Fitting a nanobody to a YCII-related protein

How does a binder grip a surface that is part exposed backbone, part hydrocarbon and part charge? This site, on a YCII-related domain-containing protein from a Candidatus Bathyarchaeota archaeon, combines a loop rich in proline and glycine with arginines, acidic residues and neighboring helices. Any polar group buried here gives up water and needs a new partner. All structures and binding outcomes below are computed predictions, not measurements.

Target: MKFDEFTVSFLLARPDAPKLREAEGNRLQDAHLRYLSKLHDEGNLLAPGPVIGPRTHPLRGFCIFRVPPDEAKKLMEDDPMFKAGRHIHEHHPWMVPTGVISFPKSHLPVSTSEVSD

Starting nanobody: QVQLVESGGGLVQTGGSLRLSCAASGRTDYIYNVGWFRQAPGKEREFVSSIDLESDTTFYANSVKGRFTISRDNAKNTVYLQMNSLKAEDTAVYYCAASRLNFLPLKKPSNADYWGQGTQVTVSS

The predicted pose of the binder on its target:
């Protein structure tokens, strides 16, 4: 059995994340989306997405990277959400049987306005 | 599943005040945003105010800023809309809405997962 290897990254809310005014929060979210779009356009980030779970659990997002965990870690340390102290990350190898999943390139949203449409 | 029940609507004169309540029950731990929308006769449902339950960040439509205040009581799973300096233009059915979307503020009807049945607010001169 052949396996493809990817990196799975979990984006976790920090319990001590600073509270933000509406405008500052919106700008940070938009910057985060633009950064993920950039990583996707470069071929590094294969699939990003929010995880809808209970507020009592810190999991907020899930990303799949083409690159190994140490490289994904370096890339995500430039994520505006991480730099603002709102998220922490975990990066792990993910082994998938070859042919089970594919990642076509697509347009990712670059603002919350685009997501809400 | 989440249920939302509004209360506090009624008839009030211009310049008066009302407080709306929205009580939530069910799987409320999956709700990240609660807010208020309103619909006047012949108009589309429009955003009034919402609150992010994780950050307590509040959002207001420009038409209500400075007059309306959204707040919550976590112990009662209840969100309030204090409406002051009411105008005839505020006459509408007010709907409570809730969203599971942890990545967007609740500012559009299409982003709501759950709705209450609505409560009538009528402002007369």

Residues are numbered sequentially along each chain, not by an antibody scheme. Each round makes substitutions in the working design, the best nanobody so far, and is compared with it.

What happens with Y32R+F103A+L104R? It ranks far lower, with no reliable bound model. Previously, binder Y32 hydrogen-bonds to the target's G53–R55 backbone, while binder F103 and L104 cover hydrophobic residues including target V115. Losing that cover and placing an arginine near target R55 and R60 may both hurt.

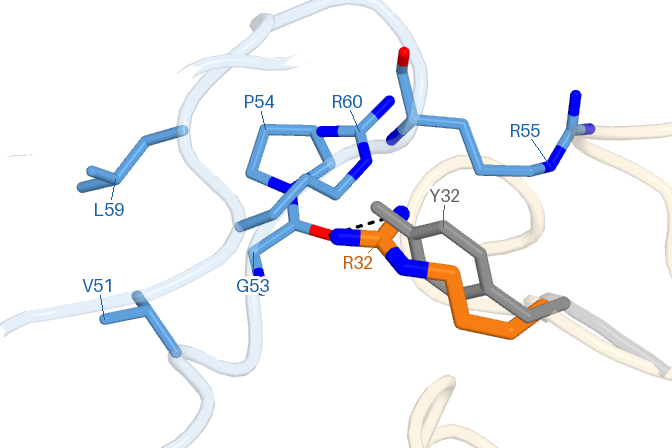
Y32R near target G53, P54, R55 and R60, with the old side chain gray, the new one orange and target residues blue. Only one of the repeated predictions is pictured each time, with dashes for its possible hydrogen bonds; only those that persist from model to model count as bonds in the text.

How does L53D+S55D+L101F fare? It also ranks far worse, and its placement is uncertain. Binder L53 starts against target R55, whereas binder S55 and L101 only graze the target. Aspartate could pair with arginine, but may be a poor replacement for leucine's nonpolar contact.

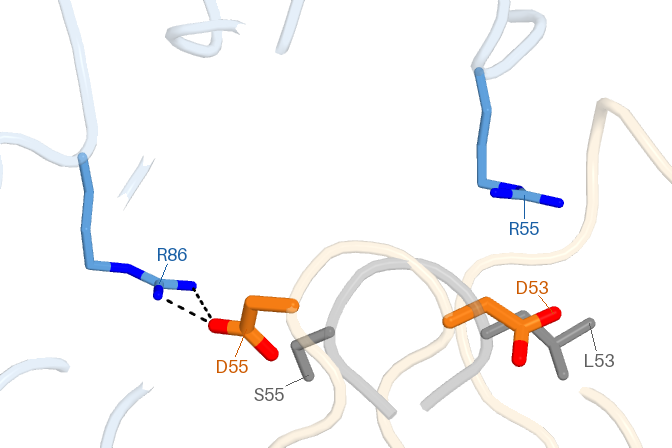
L53D and S55D with target R55 and R86.

What about Y30L+I31T+L104G? It underperforms badly in silico, again without a dependable complex. The changes remove the binder's Y30 ring from target G53 and P54, and its L104 side chain from target T112, V115 and S116, plausibly sacrificing too much nonpolar surface.

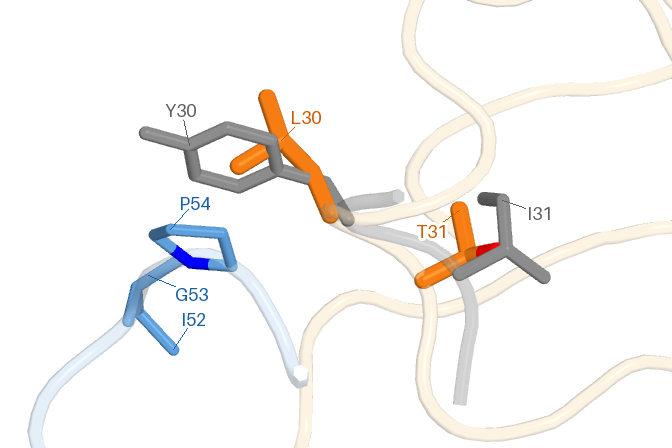
Y30L and I31T beside target I52, G53 and P54.

Where does I31E+F59M+N102L land? Far lower, with its binding geometry unresolved. Binder N102 originally hydrogen-bonds to the backbone of target V51, which a leucine side chain cannot do. Binder I31 at target R55 and binder F59 at target E22 change too, so the cause stays open.

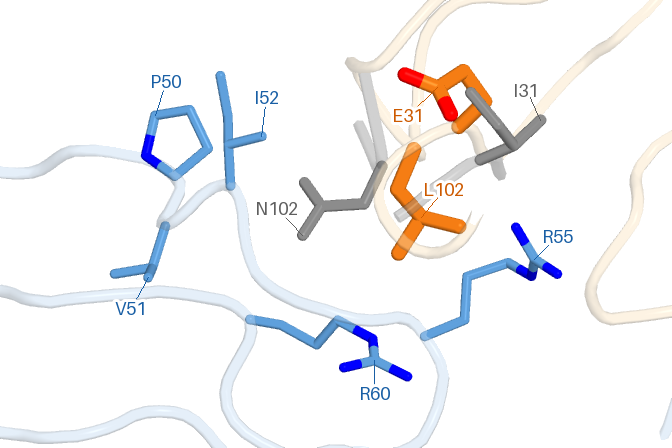
N102L and I31E with target V51, R55 and R60.

What does L101M+F103L do? It ranks lower. Binder M101 reaches target P50, but L103 leaves the target's P50, I52 and V115 patch for Q29 and L33. Phenylalanine's broad ring may span that patch better.

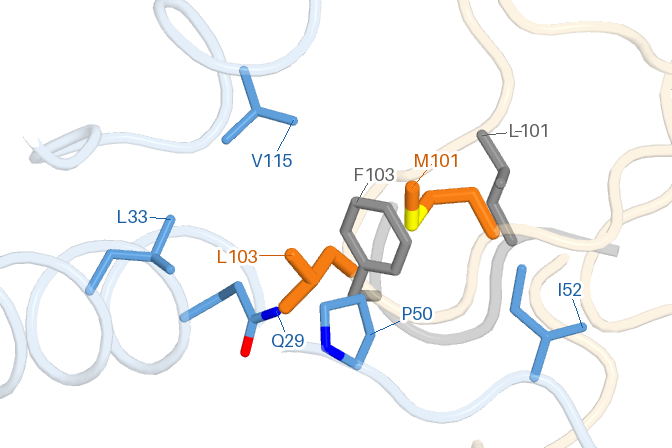
F103L and L101M among target Q29, L33, P50, I52 and V115.

And Y32W+N102H+P109V? It ranks far higher and becomes the working design. Binder W32 keeps the hydrogen bond to target G53, gives up those to P54 and R55, and now lies against P54 as well as R55 and R60. Binder H102 retains the bond to target V51 and adds one to the R60 backbone. Binder position 109 has no consistent contact either way. Rings that both pack and hydrogen-bond seem suited to this loop, though the substitutions share the credit.

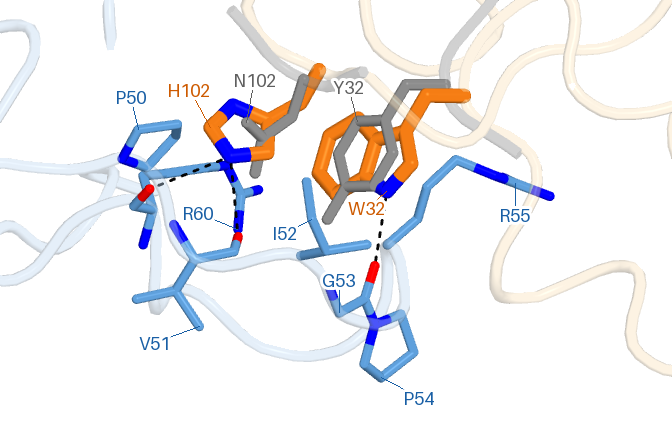
Y32W and N102H with target V51, G53, P54, R55 and R60.

How does I31L+F103H compare? It ranks worse. Binder L31 preserves the backbone hydrogen bond to target R55, while H103 keeps target P50 but loses V115. A smaller, more polar ring probably matches this hydrophobic spot less well.

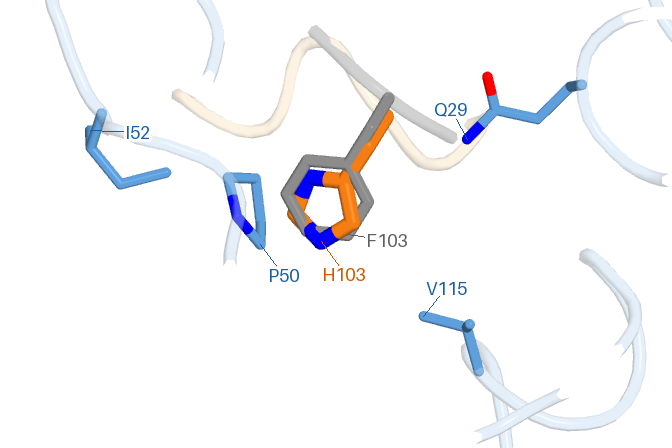
F103H near target P50, I52 and V115.

What comes of T28D+D29W+W32Q? The design ranks much lower. Binder W29 reproduces the old contacts with target P54 and R55, but D28 loses a backbone hydrogen bond to that arginine. Binder Q32 merely brushes it, and the loss of tryptophan's broad contact is a likely contributor.

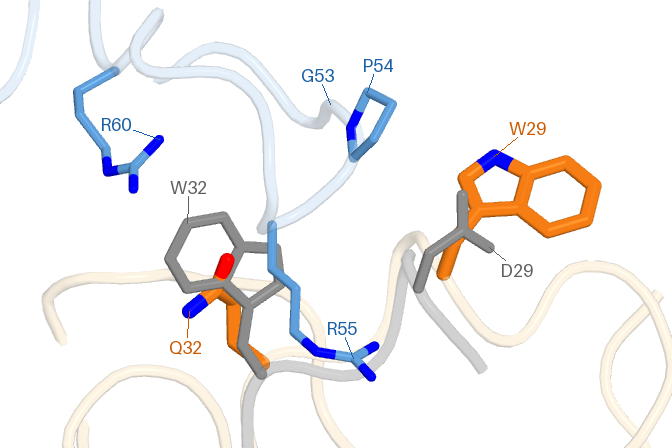
W32Q and D29W with target G53, P54, R55 and R60.

What is the effect of L53S+L104F? It underperforms by a wide margin in silico. Binder S53 still meets target R55, and F104 trades target S116 for L33 and T112. Elsewhere, binder W32 loses target P54 and binder F103 loses target V115, suggesting that the changes unsettle the wider fit.

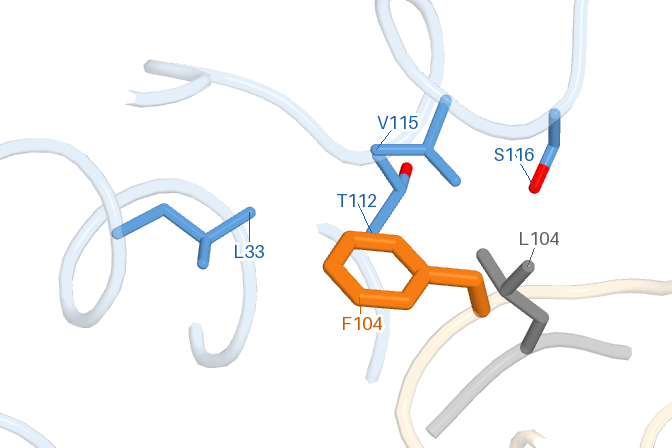
L104F among target L33, T112, V115 and S116.

How does Y30S+I31A+L53T turn out? It ranks far worse. All three smaller side chains are left skimming the target, and binder W32 and H102 lose their hydrogen bonds to target G53 and V51. Bulk around the loop may help hold those bonding groups in position.

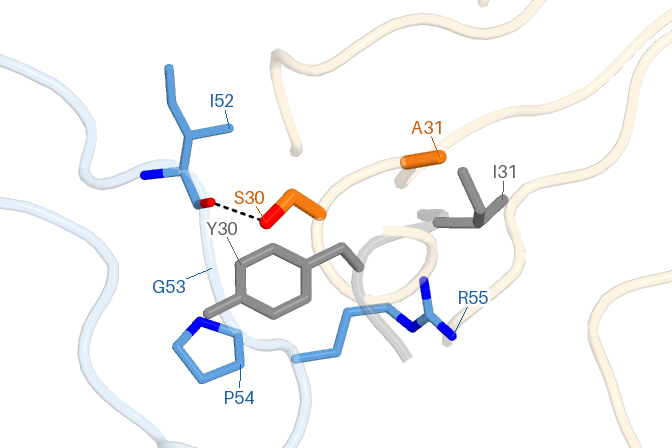
Y30S and I31A beside target I52, G53, P54 and R55.

What follows from H102N+K108R? The pair ranks lower. Binder N102 keeps the bond to target V51 but loses both packing and hydrogen bonding with R60. Binder R108 still bonds to target S116, yet lacks lysine's salt bridge to D117. Preserving a charge does not guarantee preserving its pairing.

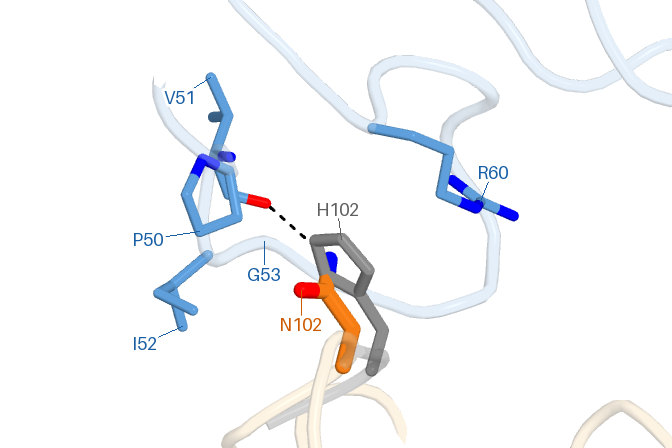
H102N near target V51 and R60.

Where does Y30F+N111H stand? It outperforms the working design in silico and replaces it. Binder F30 covers target G53 and P54 as tyrosine did, so the hydroxyl looks dispensable. Binder H111 turns a glancing contact with target S116 into packing and a hydrogen bond to its backbone. That may explain the gain, which comes despite binder E54 losing its salt bridge to target R60.

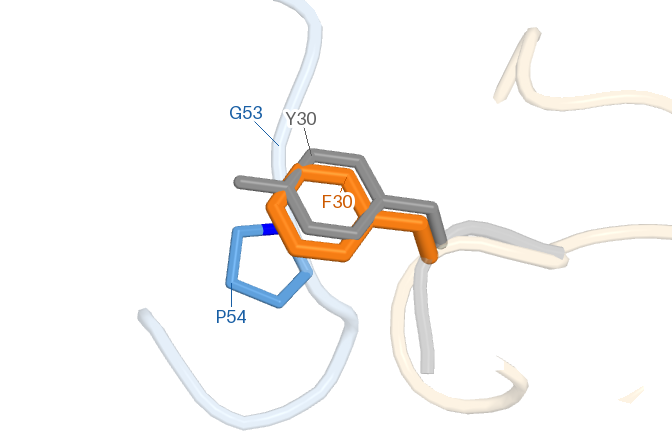
Y30F beside target G53 and P54.

What about D29L+E54Y+H102Q? It ranks far lower and yields no trustworthy arrangement. Two acidic binder residues near target R55 disappear, along with the histidine that bonds to target V51 and R60. Either loss could matter.

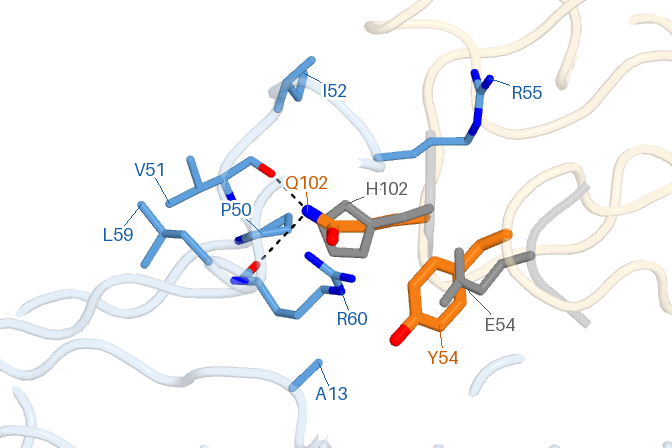
H102Q and E54Y with target V51, R55 and R60.

How does D29E+T57W+F59R fare? It ranks better and is carried forward. Binder E29 keeps aspartate's contacts with target P54 and R55. Where threonine had no lasting contact, binder W57 hydrogen-bonds to the target's L20 backbone and spreads across L20, R21, E22 and G25. Binder R59 replaces packing on target E22 with a salt bridge, while binder K107 loses its own. Wider coverage of this helix end plausibly helps.

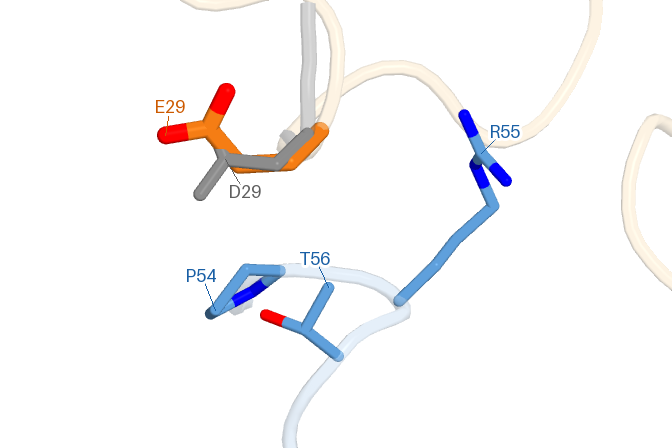
D29E with target P54, R55 and T56.

What happens with L101F+F103Y+L104P? It ranks much worse. Binder F101 gains target I52, but Y103 abandons target P50, I52 and V115 for Q29 and T112, and P104 loses V115. Binder H102 also loses its hydrogen bonds. The added hydroxyl or proline's restricted backbone may reshape CDR3.

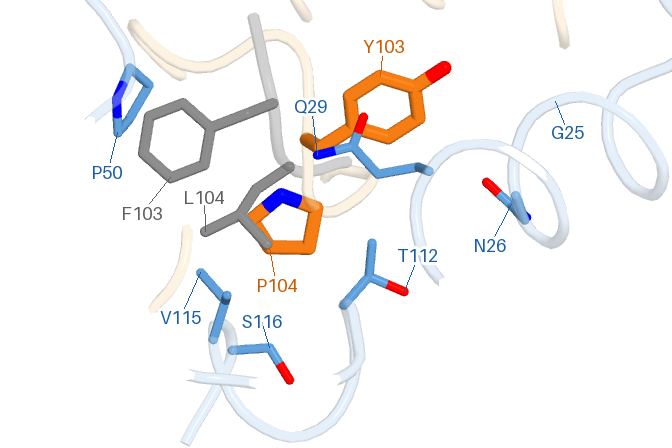
F103Y and L104P with target Q29, P50, T112, V115 and S116.

And F30Y+W57Q+H102W? This underperforms in silico. Binder Y30 keeps the same contacts, but Q57 retains only target E22. Binder W102 adds target P50 and keeps the V51 bond while losing the one to R60. The extra packing apparently fails to offset the losses.

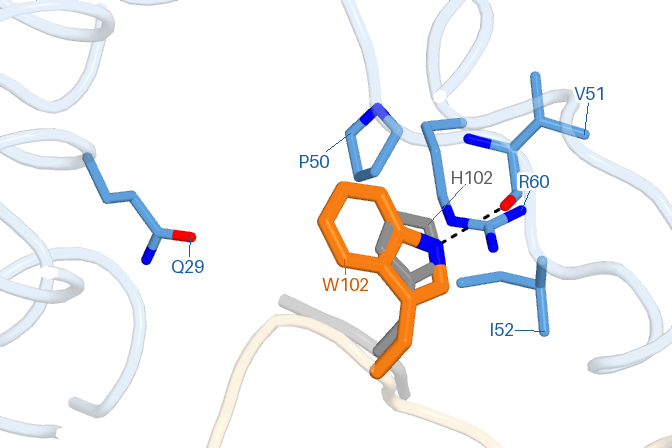
H102W near target P50, V51 and R60.

What does E29D+W32Y+H111N do? It ranks lower. Contacts at binder position 29 are unchanged. Binder Y32 gains a hydrogen bond to target P54 but stops packing against it, and binder N111 largely lets go of target S116. Both hint that ring contact is valuable.

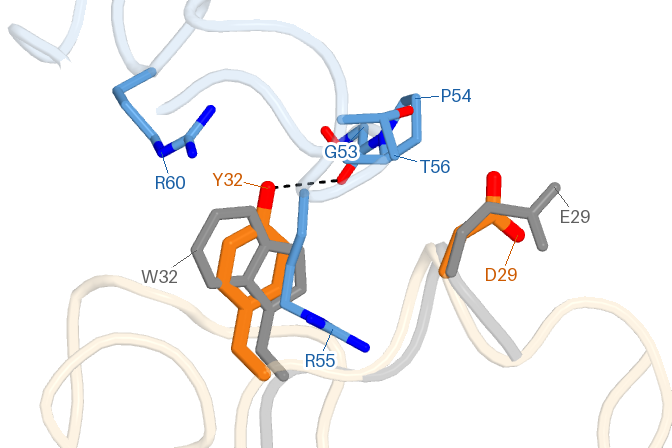
W32Y and E29D with target G53, P54, R55 and R60.

How does F30Y+W32Y+W57T compare? It ranks worse. Binder Y30 again holds its contacts, and Y32 bonds along the target's G53–R55 backbone without covering P54. Binder T57 keeps the bond to target L20 but rests only on E22. Extra hydrogen bonds do not seem to replace the tryptophans' surface.

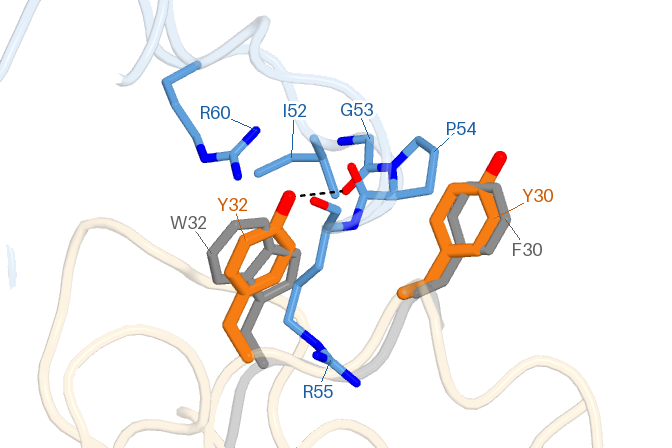
W32Y and F30Y beside target G53, P54, R55 and R60.

The best design overall carries D29E+Y30F+Y32W+T57W+F59R+N102H+P109V+N111H. It ranks far higher than the start, with a confidently predicted interface.

Its sequence: QVQLVESGGGLVQTGGSLRLSCAASGRTEFIWNVGWFRQAPGKEREFVSSIDLESDWTRYANSVKGRFTISRDNAKNTVYLQMNSLKAEDTAVYYCAASRLHFLPLKKVSHADYWGQGTQVTVSS

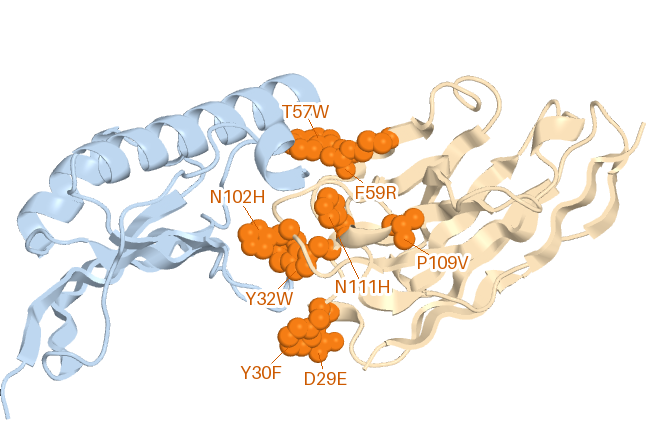
The whole final complex, target pale blue and binder pale orange, with side chains that differ from the start as orange spheres.

What does this target want? No substitution is tested alone, so the answer rests on patterns. Along the target's V51–R60 stretch, the predictions favor an aromatic ring at binder position 30, tryptophan at 32, leucine at 53 and histidine at 102, with binder residues 29 and 31 bonding to target R55 through their backbones. The hydrophobic patch of target P50, I52 and V115 favors binder F103, supported by L104.

At the edges, the models favor binder W57 over target L20–G25, binder H111 against target S116, and opposite charges that meet: binder R59 with target E22, binder E54 with target R60, and binder K108 with target D117. They argue against shrinking the side chains around the target loop, exchanging binder W32 for a flexible polar residue, or disturbing the F103–L104 pair, even with apparently conservative replacements.